Mutating a nanobody against a DUF1266 protein

The target is a DUF1266 domain-containing protein from Enterococcaceae: MIEEILSFALLAELELLTKSTYLEKLDSYFITNSNNDLLLELEFMYENTNDAINKIFNSYFDNLDLQLFGKLLFQNIESIYLSNEFTINEFAQKMYLLWNLYIPYPINEKEPFWTLSYADDCLSYGDEKQTRFLYEKTFNYYH

The starting nanobody, numbered sequentially rather than by an antibody scheme, is: QVQLQESGGGLVQAGGSLRLSCAASGNTSGIIALGWYRQAPGKEREFVAAIANNGTTAYADSVKGRFTISRDNAKNTVYLQMNSLKPEDTAVYYCASERGTYWGQGTQVTVSS

Computed backbone of the complex, before any changes:
Amino acid sequence: MIEEILSFALLAELELLTKSTYLEKLDSYFITNSNNDLLLELEFMYENTNDAINKIFNSYFDNLDLQLFGKLLFQNIESIYLSNEFTINEFAQKMYLLWNLYIPYPINEKEPFWTLSYADDCLSYGDEKQTRFLYEKTFNYYH
Amino acid sequence: QVQLQESGGGLVQAGGSLRLSCAASGNTSGIIALGWYRQAPGKEREFVAAIANNGTTAYADSVKGRFTISRDNAKNTVYLQMNSLKPEDTAVYYCASERGTYWGQGTQVTVSS
């Protein structure tokens, strides 16, 4: 539940999905879990996905299933990557923000999250082929 | 159509208390929760507290332990009891439904030092 909501909030904040898609997912969980005070608070954050991300990490940092969270997050990111909706530079910018800004230390330094930083470094030197390989390696970690 | 009307705002000394009310009228059958936001000058609107129809409550960390939200189903009214008020609680307080579908006009709360 919380891992999927966090994944959708991150994707919406990065503009990889719409905020309405995040809100639909949140509503589907809240309707069946209306006694959950975190979900009630998230419903009142509305489209403020940055506050939602921070609230979830602050509340669940030690209890977050990182394997499940990473799997849900990167399954969606892989689908978006394969759609070719974004240029490699646009996609890499979003992956850098994900690693640097939105996933807190020390989670962002764990495998495979740290690979997003290395992929961005490779692109900054003009090595798009290595960048794409590293993203695909990241996606394959959860397969 | 839903209308939300706030009342109870005003000027209070730091450490004091206020009680805000939000009366809901119209076709409220689709509302799952009512709550409060606040907006100070030059700042973004922030969540304060909410109460669901089933009585479940949620609070922002900045107000937890000081503010209490409650409801009177017979009056279709939600209350925000604000205790131990601080100057940083100064804002316009808005009543709203979940996801901001309906909003009140706001009531000013000013906490003087």

All structures and binding changes here are computational predictions, not laboratory observations.

Problem. The starting nanobody is our first template. Its T56, in CDR2, rests against target N35 and D37. Its R99, in CDR3, forms a salt bridge with target D27, shares a backbone hydrogen bond with E43 and touches Y46. If T56S and R99G were the only differences, would binding remain the same?

Solution. No, it is predicted to decrease. The mutant has no reliable bound structure. Losing the arginine's contacts could matter, but so could losing the threonine's methyl group.

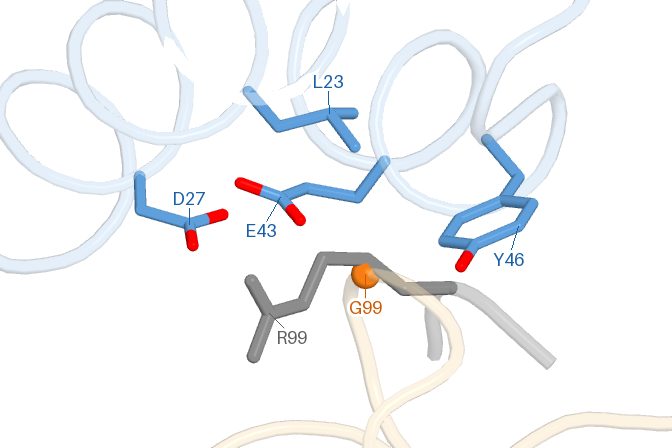
R99G with target L23, D27, E43 and Y46, showing the old side chain in gray, the new in orange and the target in blue. These views use one predicted model apiece and draw its polar contacts as dashes; the discussion ignores those that don't recur across predictions.

Problem. A33, in CDR1, lies against target F44. Is A33V, paired with T56S beside target N35 and D37, a neutral change for binding?

Solution. No, it is predicted to be very detrimental, and the mutant cannot be placed with confidence. The milder previous loss also involves T56S, so suspicion falls on the branched valine crowding target F44.

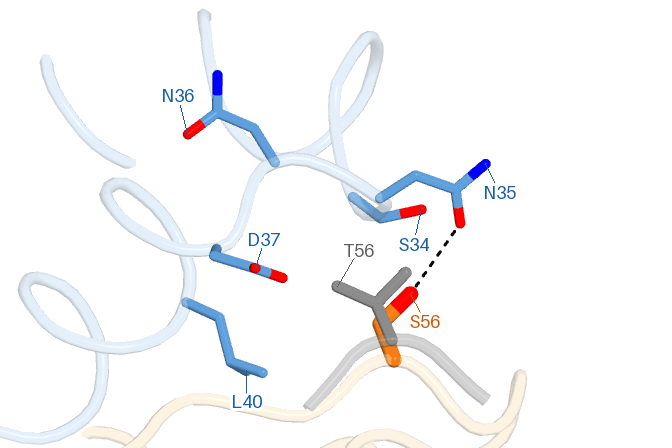
T56S with target S34, N35, N36, D37 and L40.

Problem. Y59, in CDR2, only grazes target E41. Is the Y59F mutant worse at binding than the template?

Solution. No, it is computed to be about equivalent. Phenylalanine grazes E41 too, suggesting that the hydroxyl contributes little. The template keeps its tyrosine.

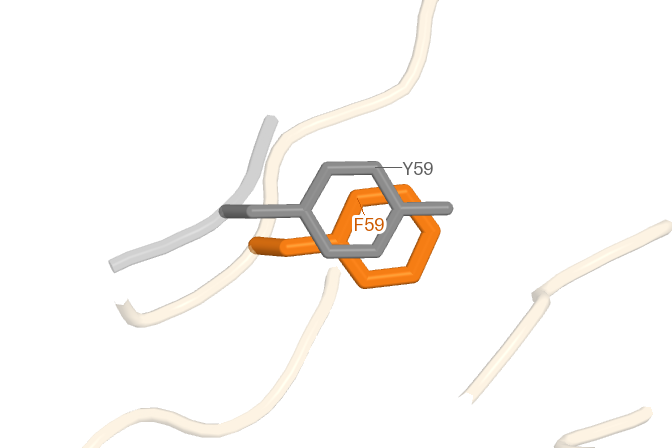
Y59F, with no target residue near enough to draw.

Problem. A50, in CDR2, sits against target L40 and F44. With A50I alone, would binding remain the same?

Solution. No, predicted binding falls sharply, and no dependable complex emerges. Isoleucine suits such hydrophobic neighbors chemically, so the likely trouble is its size.

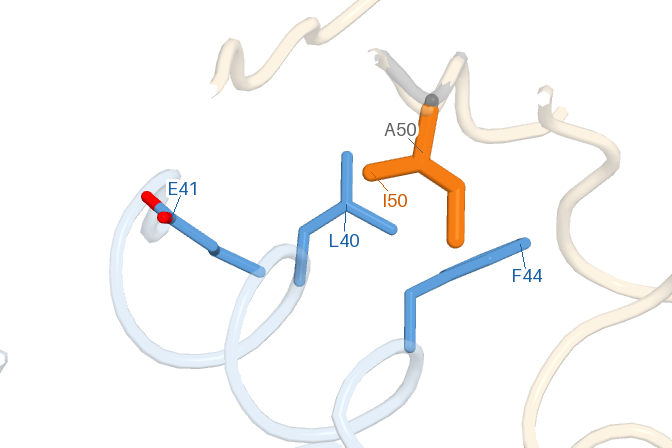
A50I laid onto the template's pose, with target L40, E41 and F44.

Problem. G35, in CDR1, just reaches target F44, while T57, in CDR2, brushes target D37 and L40. Is G35H with T57V neutral?

Solution. No, the pair is predicted to be highly detrimental. The binding geometry is uncertain. A histidine ring may not fit where glycine has no side chain, though T57V could share the blame.

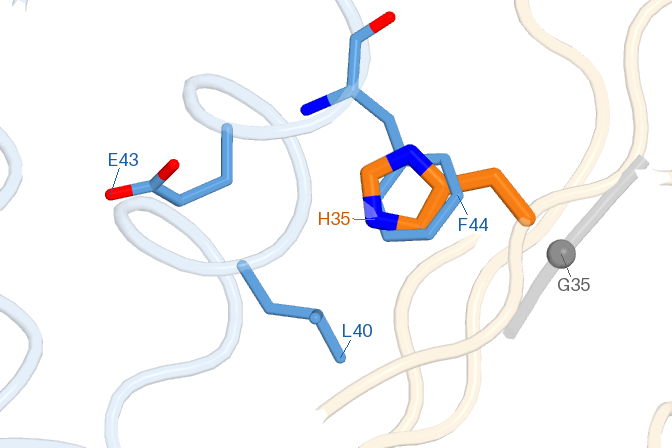
G35H laid onto the template's pose, with target L40, E43 and F44.

Problem. The binder's G35 and Y59 make only glancing contact with target F44 and E41, respectively. Does a mutant with G35T and Y59A bind worse than the template?

Solution. Yes, far worse by prediction, with no trustworthy pose. Both mutants that replace G35 fare badly, hinting that space beside target F44 must stay open, but neither isolates that position.

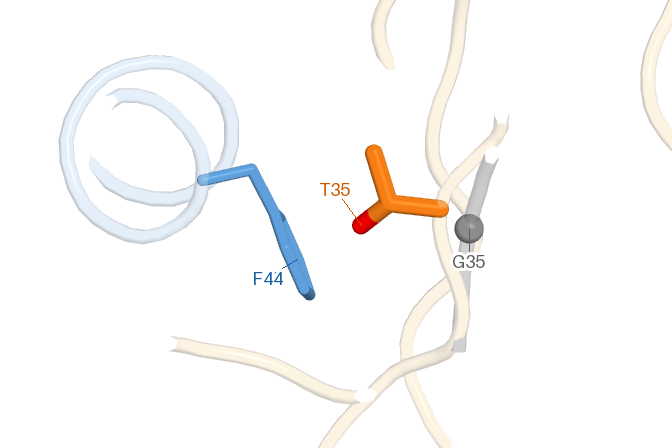
G35T with target F44.

Problem. The binder's A33 and A50 both meet target F44, and A50 also meets L40. With A33F and A50I together, would binding stay the same?

Solution. No, it is expected to drop steeply, and the nanobody's placement is unresolved. A50I is damaging alone, so we learn only that a phenylalanine at 33 fails to rescue it.

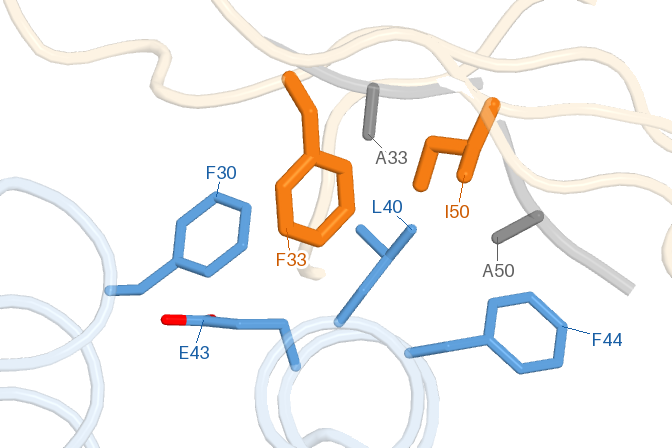
A33F and A50I with target F30, L40, E43 and F44.

Problem. Y59N swaps the CDR2 ring that skims target E41 for a small amide. Is it neutral?

Solution. Yes, about neutral in the prediction, and the template stays. The asparagine makes no steady target contact, so the ring seems dispensable for binding.

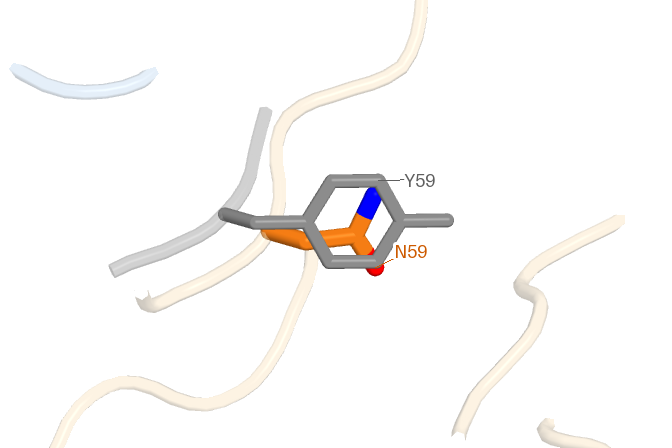
Y59N, with no target residue near enough to draw.

Problem. E98, in CDR3, leans on target F44. Is the E98W mutant a worse binder than the template?

Solution. No, it is predicted to be better, and it becomes the template. Tryptophan spans target F30, I31, E43 and F44. The binder's I32 gains contact with target I31, and its A33 with target F30, while its R99 loses the backbone bond to target E43 and the contact with Y46. A broad aromatic ring probably suits this largely hydrophobic patch better than a carboxylate does.

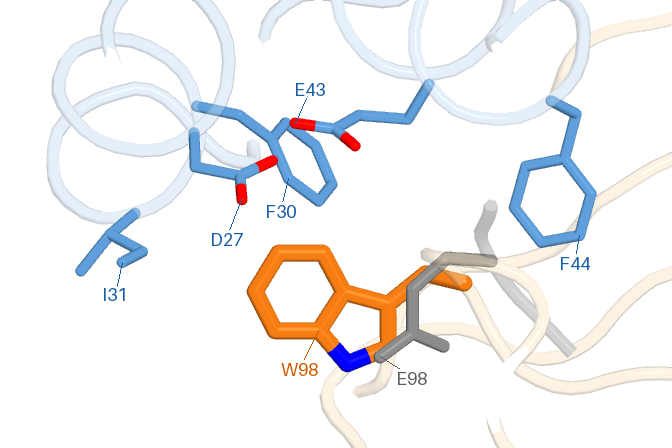
E98W with target D27, F30, I31, E43 and F44.

Problem. In this template, L34 of CDR1 hardly touches target F44, and R99 of CDR3 still lies against target D27 in a salt bridge. If L34M and R99G were the only differences, would binding remain the same?

Solution. Yes, predicted binding is about unchanged, and neither mutation is kept. Methionine remains marginal to target F44, and glycine merely brushes target Y46. The salt bridge appears expendable, at least in this setting.

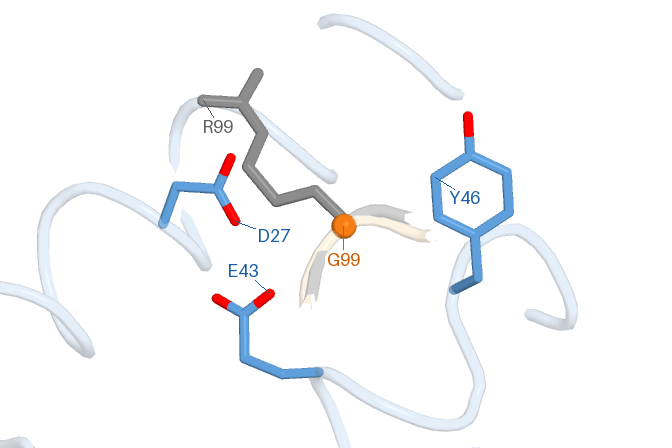
R99G with target D27, E43 and Y46.

Problem. A52, in CDR2, lightly touches target S34 and L40, much as the binder's L34 touches target F44. Is L34D with A52Y a neutral change?

Solution. No, it is computed to be severely detrimental, leaving no reliable contacts to inspect. Position 34 typically points into a nanobody's core, where a charge could be disruptive, and tyrosine may be too large at 52.

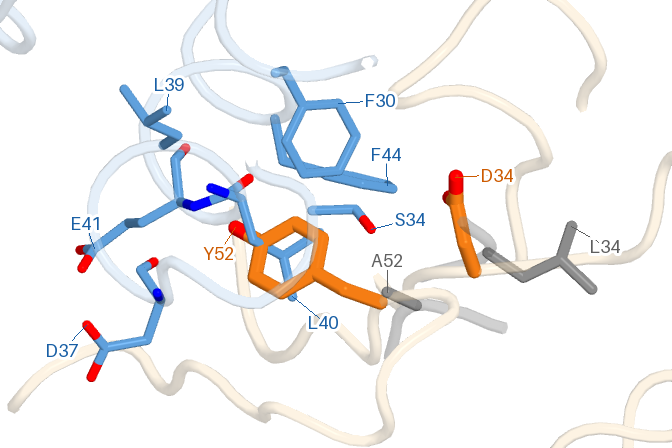
A52Y and L34D laid onto the template's pose, with target residues including F30, S34, L40 and F44.

Problem. The binder's T56 contacts target N35 and D37, and A96, in CDR3, grazes target F44. Is a mutant with T56L and A96G worse at binding?

Solution. Yes, it is predicted to be much worse, with no convincing bound arrangement. Leucine may be a poor match for those polar neighbors, or glycine may loosen the base of CDR3.

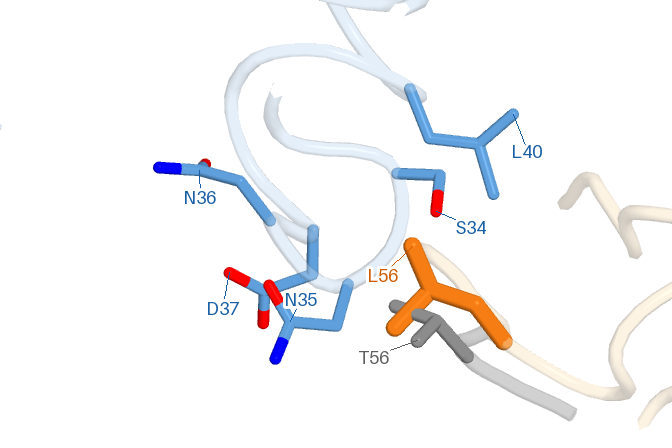
T56L with target S34, N35, N36, D37 and L40.

Problem. T56Q lengthens the polar side chain against target N35 and D37, while Y59I replaces the ring skimming target E41. Would binding remain the same?

Solution. No, modelled binding decreases. Glutamine adds target N36 to its neighbors, isoleucine still skims E41, and framework D61 gains a salt bridge with target K55. However, the binder's I32 and A33 lose target I31 and F30, respectively. Perhaps that hydrophobic packing is worth more than the polar gains.

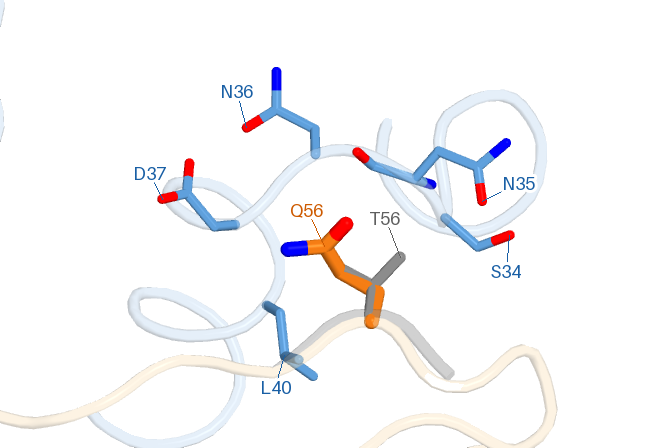
T56Q with target S34, N35, N36, D37 and L40.

Problem. N54, in CDR2, hydrogen-bonds to the backbone and side chain of S34 in a target loop, while the binder's A52 scarcely reaches target S34 and L40. Is A52S with N54L neutral?

Solution. No, it is predicted to be beneficial, and both mutations join the template. Serine nestles against target S34 and bonds to its backbone, while leucine rests on target N35. The binder's N53 gains a hydrogen bond to target S34, and its T56 one to the backbone of target N35. Its W98 now reaches target D27, though framework F47 loses target E41. The rearranged bonds probably hold the loop better, but the credit belongs to the pair.

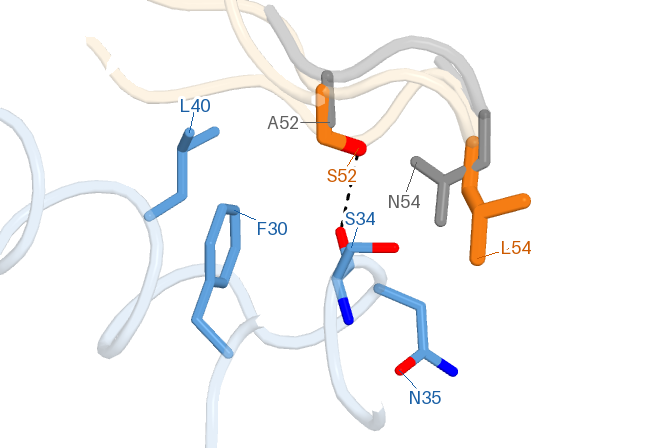
A52S and N54L with target F30, S34, N35 and L40.

Problem. The binder's A33 now sits against target F30 and F44, with its neighbor L34 at the fringe of F44. Does a mutant with A33L and L34I bind worse?

Solution. Yes, far worse by computation, and its position on the target is uncertain. Valine, phenylalanine and leucine at 33 all accompany large losses, suggesting a tight space, although each comes with another mutation.

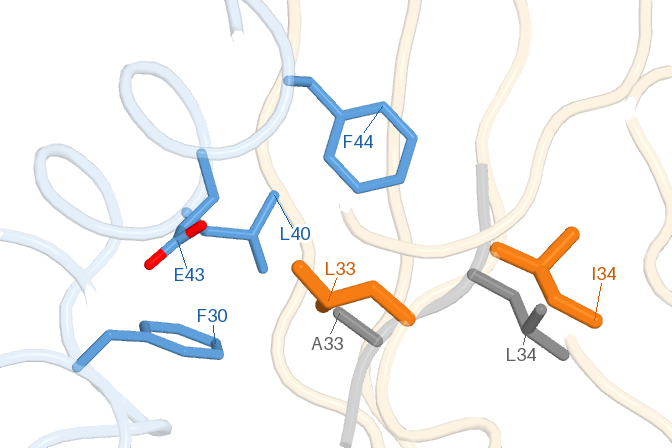
A33L and L34I with target F30, L40, E43 and F44.

Problem. The binder's S52 bonds to the backbone of target S34, and its L54 covers target N35. If S52A and L54Y were the only differences, would binding hold steady?

Solution. No, it is predicted to decrease greatly. Alanine only brushes target F30, S34 and L40, tyrosine just reaches S34, and the binder's N53 loses its bond to that serine. A weakened hold on the loop is the likely cause, through either mutation or both.

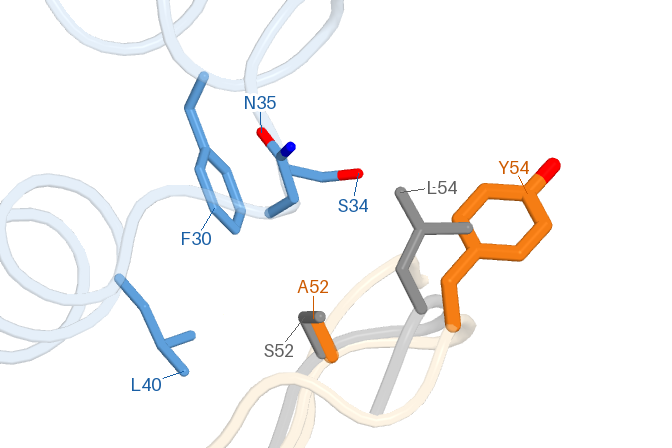
S52A and L54Y with target F30, S34, N35 and L40.

Problem. A58, in CDR2, touches target L40 and E41, and S97, in CDR3, hydrogen-bonds through its backbone to target Y46. Is A58V with S97D neutral?

Solution. No, it is predicted to be beneficial, and this mutant becomes the template. Valine contacts target D37 as well as L40 and E41, and aspartate keeps the backbone bond. The binder's S52 gains packing against target L40, while its R99 loses packing against target D27 but retains the salt bridge. Valine may fill spare room, though S97D could also contribute.

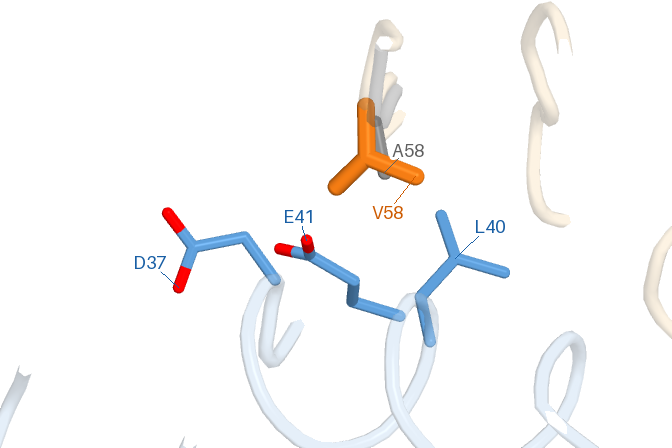
A58V with target D37, L40 and E41.

Problem. The binder's L54 lies on target N35, and its R99 pairs with target D27. Is a mutant with L54R and R99H worse at binding than the template?

Solution. Yes, it is predicted to be worse. The new arginine contacts target S34 and N35, and histidine touches target D27 with a hydrogen bond in place of the salt bridge. Since that bridge seems expendable in an earlier mutant, the contacts do not clearly explain the loss.

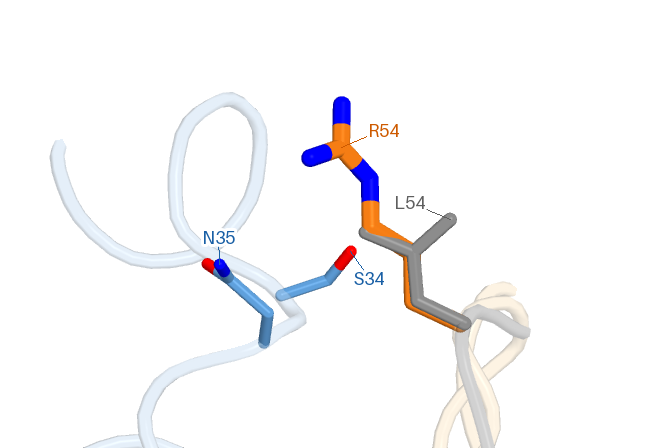
L54R with target S34 and N35.

The best design carries A52S, N54L, A58V, S97D and E98W. It has a confidently modelled interface and is predicted to bind far better than the starting nanobody.

Its sequence is: QVQLQESGGGLVQAGGSLRLSCAASGNTSGIIALGWYRQAPGKEREFVAAISNLGTTVYADSVKGRFTISRDNAKNTVYLQMNSLKPEDTAVYYCADWRGTYWGQGTQVTVSS

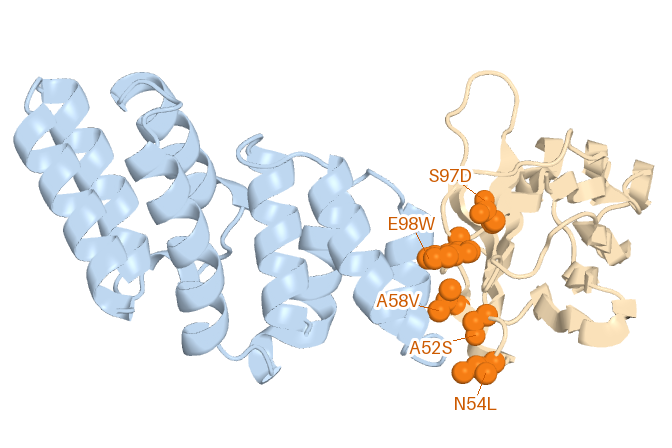
The final complex, with the target pale blue, the binder pale orange and the side chains that differ from the start as orange spheres.

What, then, does this target want? At the helical patch around its F30, I31, L40 and F44, the predictions favor a large aromatic residue at binder position 98, alongside I32 and framework Y37 and F47. They favor a small alanine at 50, and probably small residues at 33 and 35. At the target's S34 and N35 loop, they favor a small hydrogen-bonding serine at 52 paired with leucine at 54, supported by the binder's N53 and T56. Valine at 58 and aspartate at 97 are favored together, while position 59 tolerates phenylalanine or asparagine and the salt bridge from 99 appears optional.

The clearest thing to avoid is bulk at binder position 50. With less certainty, because the mutations come in pairs, the predictions also disfavor larger residues at 33 and 35, a charge at 34, tyrosine at 52 or 54, and replacing T56.